Side chain substitutions in a minibinder against a PTS sugar transporter subunit IIB

The target was PTS sugar transporter subunit IIB from Atopobiaceae: MSGADGALVRIDSRLVHGQVVAAWVRAIGARRIVVANDEAAGNPMRQRVMRMAVPQGVEVLFETVSEAADTLRALGCGPTLAVVETPADALALVEAGVRPTVVNVGNLHMAAGKRRVAPAVAVDDGDRAALRALRERGVEVVVRRTPLVPEGSLDWL

The starting design was a minibinder of 79 residues: SKFSRAANRRFVRAWLARAAGAIRDRRLFRQLRKALEEADGNLDEALIVLEYFMADAEDPDDLRFLKEFYRAVARRKRQ

Predicted starting complex, target first:
Amino acid sequence: MSGADGALVRIDSRLVHGQVVAAWVRAIGARRIVVANDEAAGNPMRQRVMRMAVPQGVEVLFETVSEAADTLRALGCGPTLAVVETPADALALVEAGVRPTVVNVGNLHMAAGKRRVAPAVAVDDGDRAALRALRERGVEVVVRRTPLVPEGSLDWL
Amino acid sequence: SKFSRAANRRFVRAWLARAAGAIRDRRLFRQLRKALEEADGNLDEALIVLEYFMADAEDPDDLRFLKEFYRAVARRKRQ
């Protein structure tokens, strides 16, 4: 994967899981993961389970979306993988001044009211609106589960 | 609760013994066991752990077993 100038923001309903997060950490050379999620920031057991999936030598921060925005704005160098649960949370980071090079729609699991649009991606109207708002702000949005697969279609936006 | 922490620890361990034979993804099983041992009979934490691995499971038989395990813990917590 090319050397992006800013942080990669990945949307993943599972936040951190080892098969995929390790691949992305290697692909972008990340030394840091910022998990931006209000519930996870207050939940030590979720944090412990997610830490089990993080490669040794990679720093992990569990922060609310607001705290993560401050942290991500303060980072001046080095690639960082930021992970959020939903498109709305990715938009909240950008609205707070975070300037990611790309927002990666990696996983949005199926739930009531959602429609499957890719093998690992199901969306509702709110998800679509948040992703469109990101693009309107000039943020590149890509659908990509792992670094080794081609980008998926965005025709459903 | 009707059950002591020690009784809940034994309950979870019995289900882990079944998981050792039922879960095909061996890496998932090892992580599941470690996480449930750390939860140490706390059923709220066990449910959090099981939800994580239900979301992570790729094998449909593994997912079915994890759902059964989750439901058993949820029922026990309500007692």

The site on the target had two parts. A loop presented R14, V16, H17 and G18, while a helical stretch following N43 presented M45, R46, R48, V49, M52 and A53. The binder faced the helical stretch with its second and third helices, and the third also reached the loop. All complexes described here were modeled, and all binding outcomes were predicted from them rather than measured. Each round made one substitution in the best design so far, called the reference, and was compared with it.

Round 1 made the substitution D56->E in the binder's third helix, where the aspartate had formed a hydrogen bond with target H17. Predicted binding was improved, and the variant became the reference. The glutamate lay against H17 and hydrogen bonded to the backbone of target G18, so its extra methylene probably let the same charge reach a better spot on the loop. The gain came even though binder Y52 lost its hydrogen bond to the target V16 backbone, binder F53 left target V49, and binder E58 lost a salt bridge with target R145.

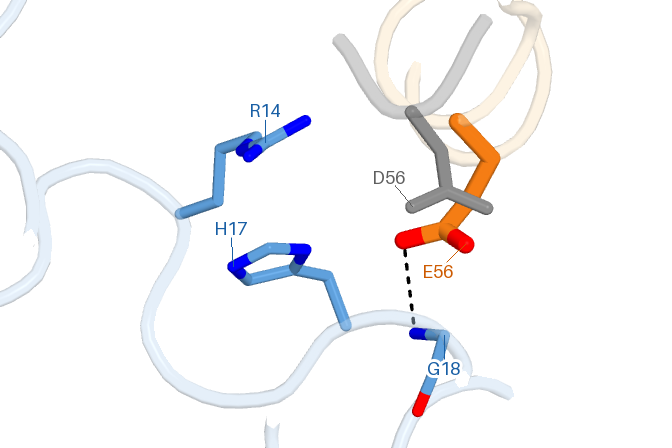
D56->E near target R14, H17 and G18, with the old side chain in gray, the new one in orange and target residues in blue. The close-ups each come from a single predicted structure, whose polar contacts are dashed; a bond that most other predictions lack is treated as absent in the text.

Round 2 tested R27->S in the second helix. The arginine had only grazed target Q19. The predicted effect was negative, and R27 was retained. Serine made no consistent contact with the target, but the loss of so marginal an interaction hardly explained the result.

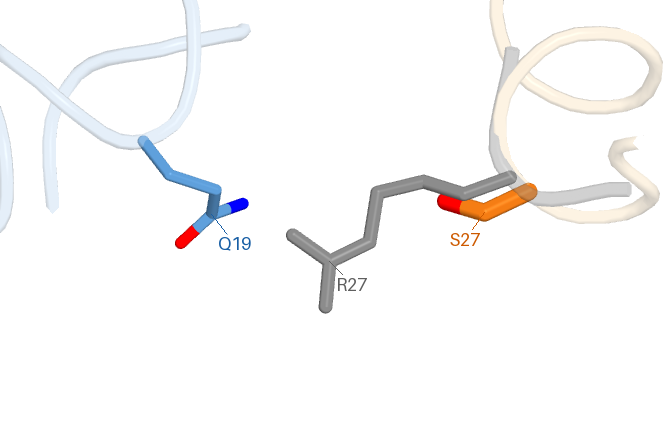
R27->S shown with target Q19.

In round 3, A55->G removed a methyl group from the third helix, at a residue whose backbone hydrogen bonded to target R14. The substitution was computed to be favorable and was carried forward. Glycine kept that bond, and binder Y52 gained one to the backbone of target V49. Although glycine usually costs a helix some stability, the absence of a side chain may have let this one settle more comfortably against the loop.

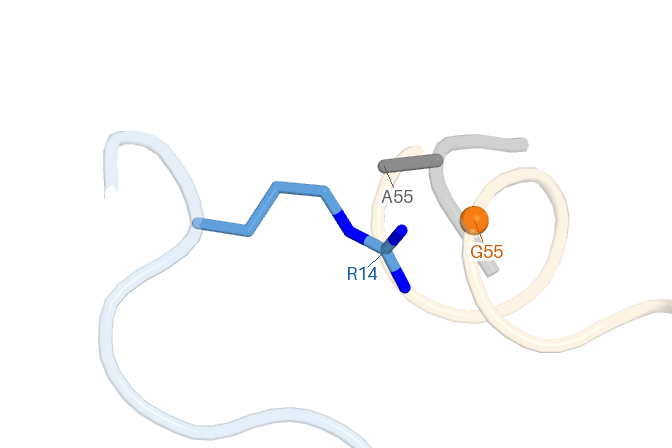
A55->G beside target R14.

Round 4 introduced A35->L in the second helix, where alanine had made only glancing contact with target M45, V49 and M52. Predicted affinity was higher, so the reference now carried L35, G55 and E56. Leucine packed against target R48 and M52, probably filling space that a methyl group had left open. Other contacts shifted too. Binder Y52 gained a backbone hydrogen bond to target R14 and contact with target M52, while giving up its bond to the target V49 backbone and its contact with target M50. Binder K34 no longer rested on target M52.

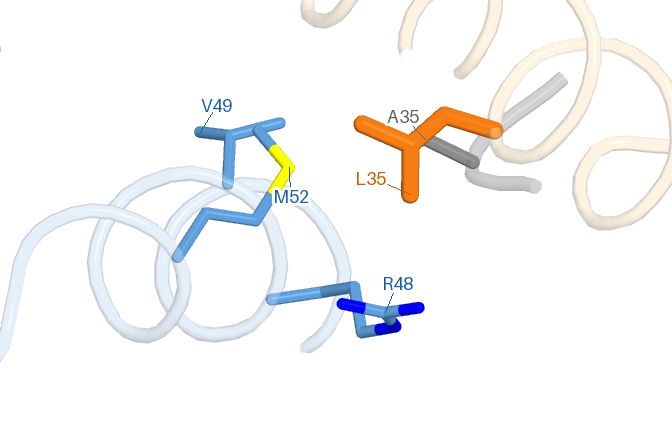
A35->L with target R48, V49 and M52.

Round 5 tried E45->I in the third helix, replacing a glutamate that lay against target M45. Predicted binding was greatly reduced, and the reference stood. The variant could not be placed on the target with confidence, so no contacts were available to explain the loss. A hydrophobic neighbor on the target was evidently no guarantee that a hydrophobic side chain would suit the position.

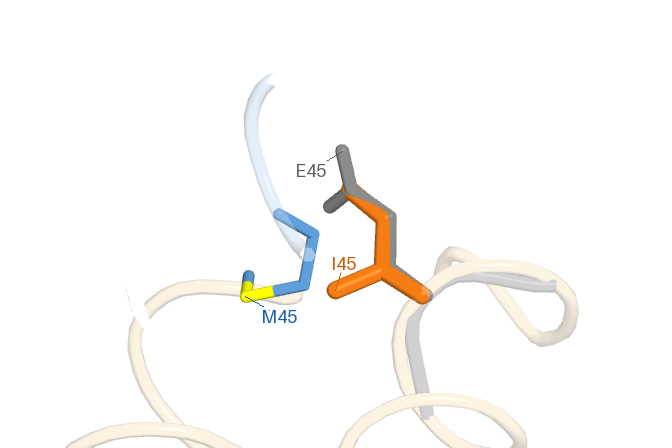
E45->I near target M45, with the variant laid onto the earlier design's pose.

Round 6 made E56->A. In the current reference, this glutamate formed a salt bridge with target R14 as well as its hydrogen bond to the target G18 backbone. The variant was expected to be a weaker binder and was set aside. Alanine had no lasting contact with the target, the backbones of binder Y52 and G55 lost their bonds to R14, and Y52 left target H17. The carboxylate therefore seemed to hold the neighboring stretch of helix against the loop.

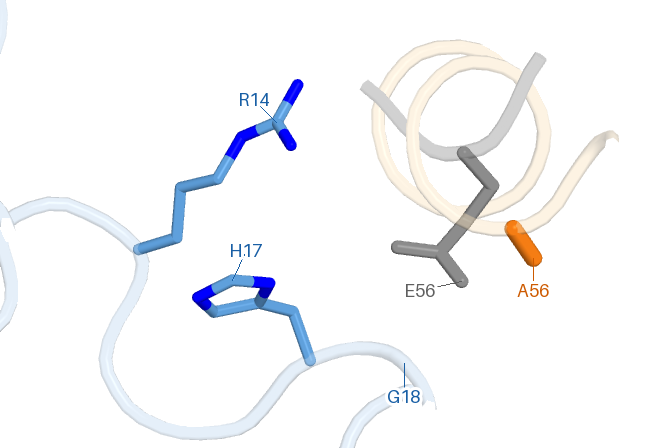
E56->A with target R14, H17 and G18.

In round 7, G55->Q put a long polar side chain where glycine had bonded to target R14 through its backbone. The predicted effect was strongly negative, and glycine stayed. Glutamine hydrogen bonded to R14 and packed against it and target H17, which binder E56 now also touched, but the backbone bonds from binder positions 52 and 55 to R14 were gone. With glycine ahead of both alanine and glutamine, the likely reading was that bulk here obstructed the backbone's approach, and that new side chain contacts could not compensate.

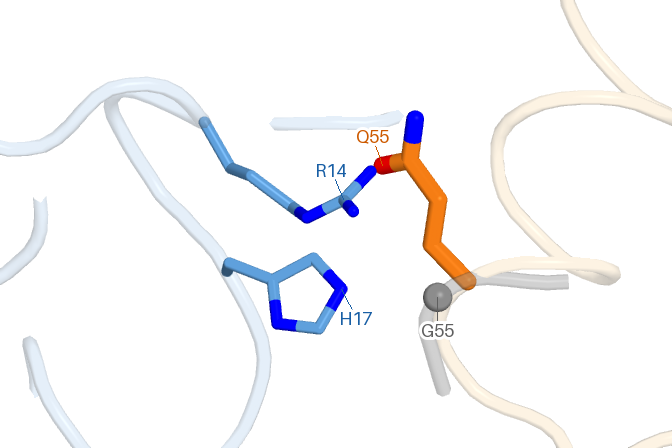
G55->Q beside target R14 and H17.

Round 8 tested Y52->H in the third helix. The tyrosine had spanned both parts of the site, touching target H17, V49 and M52 while its backbone bonded to target R14. Predicted affinity was lower, and the substitution was dropped. Of those partners histidine kept only V49, and binder F53 lost contact with target M52. The smaller, more polar ring was probably unable to cover the loop and the helix together.

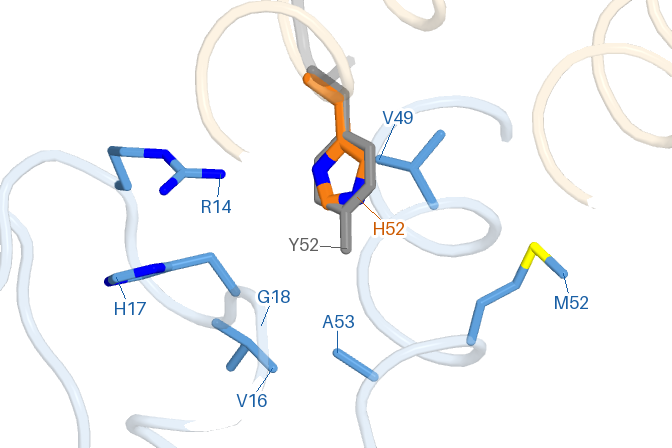
Y52->H among target R14, V16, H17, G18, V49, M52 and A53.

Round 9 made E45->L, exchanging the glutamate next to target M45 for a residue well suited to helices. It was computed to be highly unfavorable, and E45 remained. As with isoleucine, no reliable bound arrangement emerged. Because leucine does not branch at the beta carbon, such branching was unlikely to be the whole explanation for round 5.

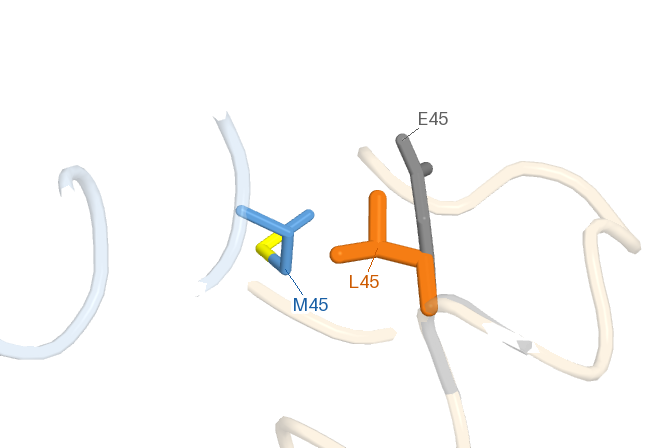
E45->L near target M45, overlaid on the earlier design's pose.

In round 10, L35->Y placed an aromatic ring where leucine had rested on target R48 and M52. Predicted binding was reduced, so leucine was kept. Tyrosine retained both partners and added target V49, and the contacts alone did not account for the decline. Since leucine outperformed both alanine and tyrosine, the space may best accommodate a nonpolar group of intermediate size.

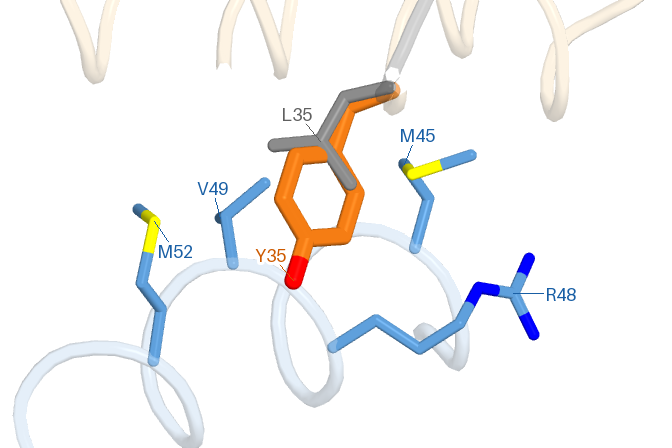
L35->Y with target M45, R48, V49 and M52.

Round 11 tried Y52->M, putting a flexible chain in place of the binder residue that met target R14, H17, V49 and M52. The variant was expected to be a much weaker binder and was not adopted. The new methionine lay against target R46 and V49 and had no hold on the loop. Binder E56 gained contact with target H17, but binder L35 parted from target R48, and binder F53 from target M52. Hydrophobicity alone apparently could not replace a broad, rigid ring.

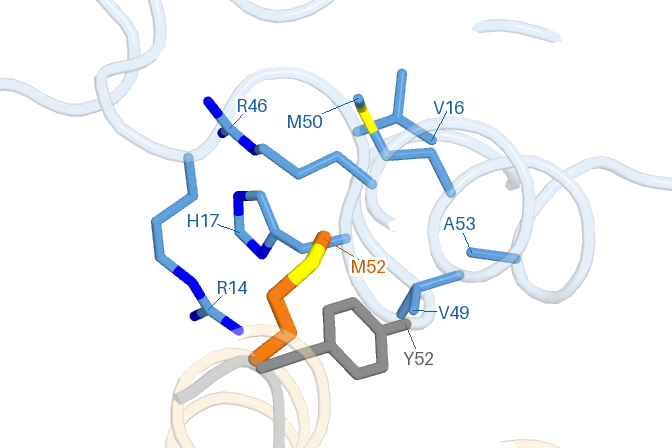
Y52->M among target R14, V16, H17, R46, V49, M50 and A53.

Round 12 introduced E56->W at the glutamate that paired with target R14 and bonded to the target G18 backbone. Predicted affinity was far lower, leaving the reference as it was. Tryptophan contacted target M52 instead, and binder Y52 and G55 lost their backbone bonds to R14. Like alanine it lacked the charge, and its bulk may have added a further penalty.

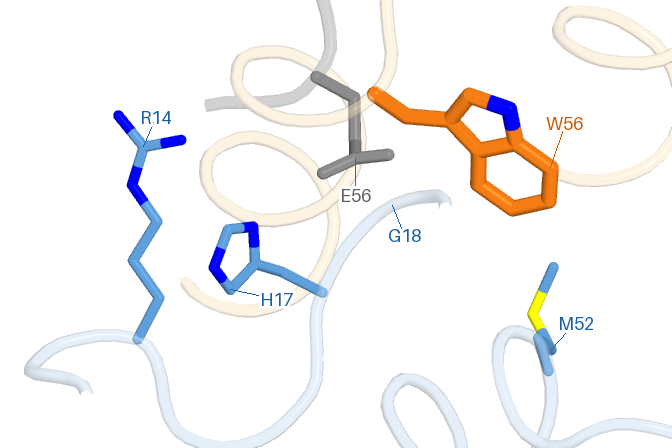
E56->W with target R14, H17, G18 and M52.

In round 13, E38->D shortened an acidic side chain of the second helix that formed a salt bridge with target R48. Predicted binding was essentially unchanged, and the reference kept E38. Aspartate preserved the salt bridge and also packed against R48. The long, flexible arginine could presumably meet either acid, whereas at binder position 56 the same difference in length had mattered.

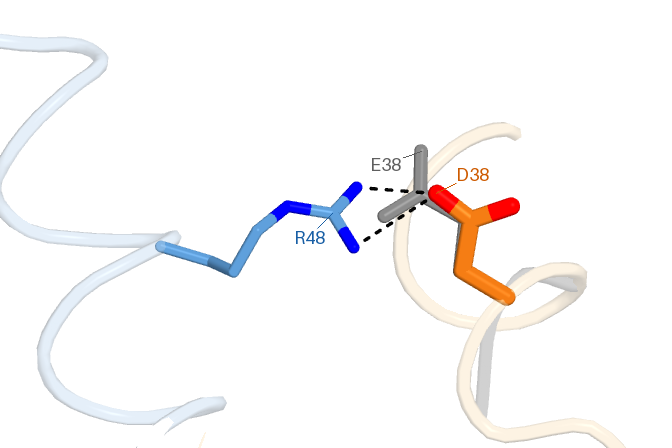
E38->D beside target R48.

Round 14 made I48->S in the third helix, where isoleucine had sat against target M45 and R46. The predicted effect was sharply negative, and isoleucine was retained. The model gave no trustworthy placement for this variant, so any explanation was tentative. A small hydroxyl side chain would probably cover little of the methionine or of the arginine's aliphatic stem.

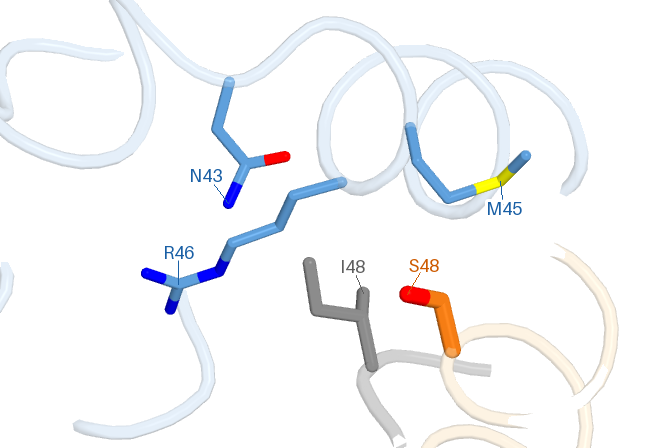
I48->S with target N43, M45 and R46.

Round 15 tested I48->F, offering a larger hydrophobic group to the same target residues, M45 and R46. This was computed to be very unfavorable, and the reference did not change. Phenylalanine touched target R46 and V49 but not M45, and binder F53 came away from target M52. Taken with the serine result, this suggested a need for the size and shape of isoleucine as well as its nonpolar character.

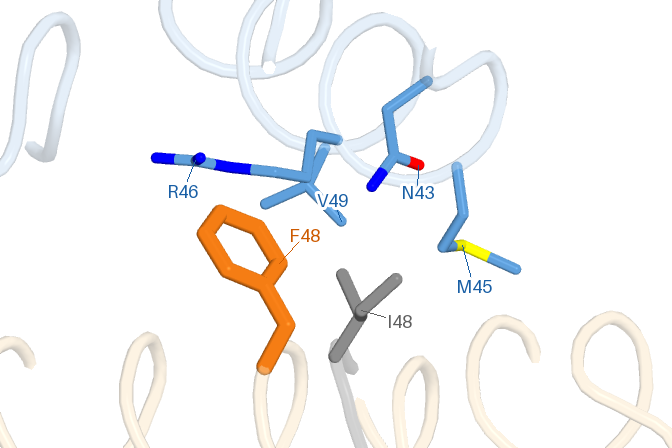
I48->F with target N43, M45, R46 and V49.

In round 16, E56->H put an imidazole in place of the carboxylate that engaged target R14 and G18. Predicted binding was greatly reduced, and glutamate stayed. Histidine still bonded to the G18 backbone and lay against that residue, but it made no salt bridge. Binder Y52 and G55 lost their backbone bonds to R14, and Y52 lost contact with target H17. Those backbone bonds had disappeared with alanine and tryptophan too, which pointed to the negative charge as their likely support.

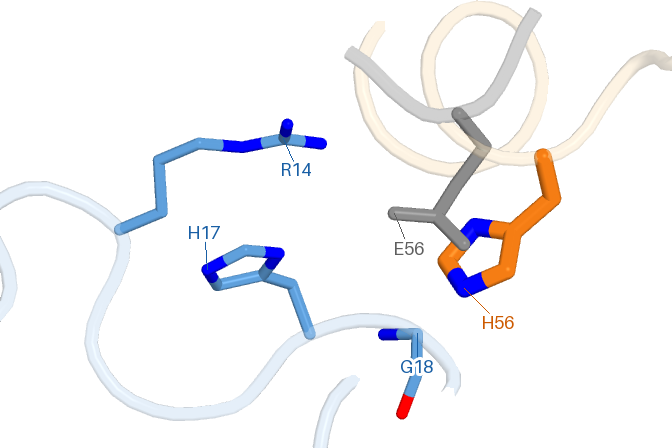
E56->H near target R14, H17 and G18.

Round 17 tried Y52->Q, substituting an amide for the ring that contacted target H17, V49 and M52, at a position whose backbone bonded to target R14. Predicted affinity was much lower, so tyrosine was kept. Glutamine hydrogen bonded to the backbone of target V16 and touched V49, while binder L35 left target R48 and binder E56 lost its salt bridge with R14. As with histidine and methionine, contacts elsewhere fell away, suggesting that tyrosine helped to seat its neighbors.

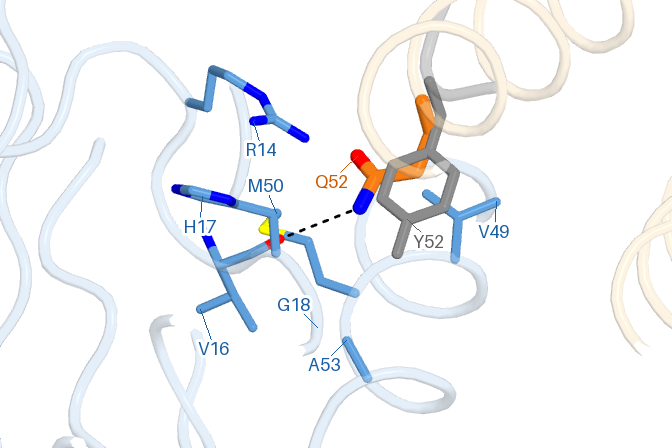
Y52->Q among target R14, V16, H17, G18, V49, M50 and A53.

Round 18 made E45->V, placing a short branched side chain where glutamate had leaned on target M45. The variant was expected to be a far weaker binder and was discarded. Its position on the target was uncertain, as with isoleucine and leucine. The charge or polarity of glutamate may have helped to define the binder's fold or orientation, although its contact with M45 did not reveal how.

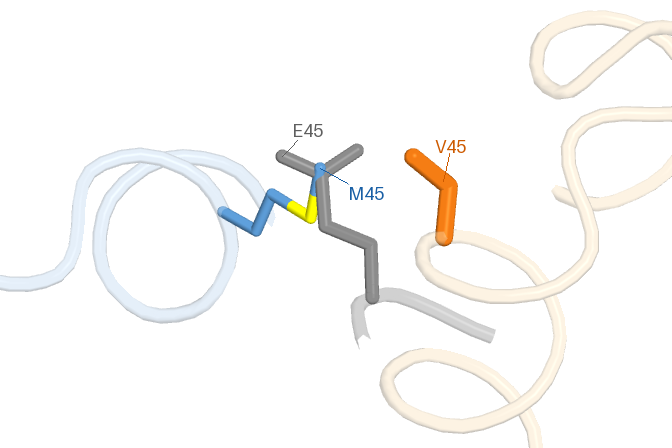
E45->V near target M45, superimposed on the earlier design's pose.

The best design overall was the reference established in round 4, which combined A35->L, A55->G and D56->E. Its predicted binding was greatly improved over the start, and its interface was modeled with confidence.

Its sequence was: SKFSRAANRRFVRAWLARAAGAIRDRRLFRQLRKLLEEADGNLDEALIVLEYFMGEAEDPDDLRFLKEFYRAVARRKRQ

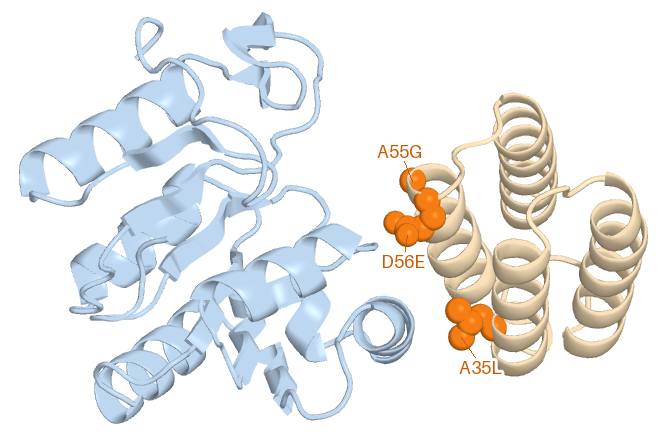
The whole final complex, with the target in pale blue, the binder in pale orange and the side chains that differ from the start as orange spheres.

At the target's loop, the predictions favored a binder with glutamate at 56 to reach target R14 and G18, glycine at 55 to leave room for backbone bonding to R14, and tyrosine at 52 to bridge from target H17 to target V49 and M52. Along the target's helix, they favored medium-sized aliphatic side chains, with binder L35 on target R48 and M52 and binder I48 on target M45 and R46. Either acid served at binder position 38, opposite target R48, and binder E45 and R27 were best left in place. Binder Q31 and F53 on target M52, and binder V49 on target M45, completed the packing but were not varied. In the binder, the predictions argued against removing the charge at 56, adding bulk at 55, replacing the tyrosine at 52, putting an aliphatic residue at 45, or using either a very small or an aromatic side chain at 35 or 48.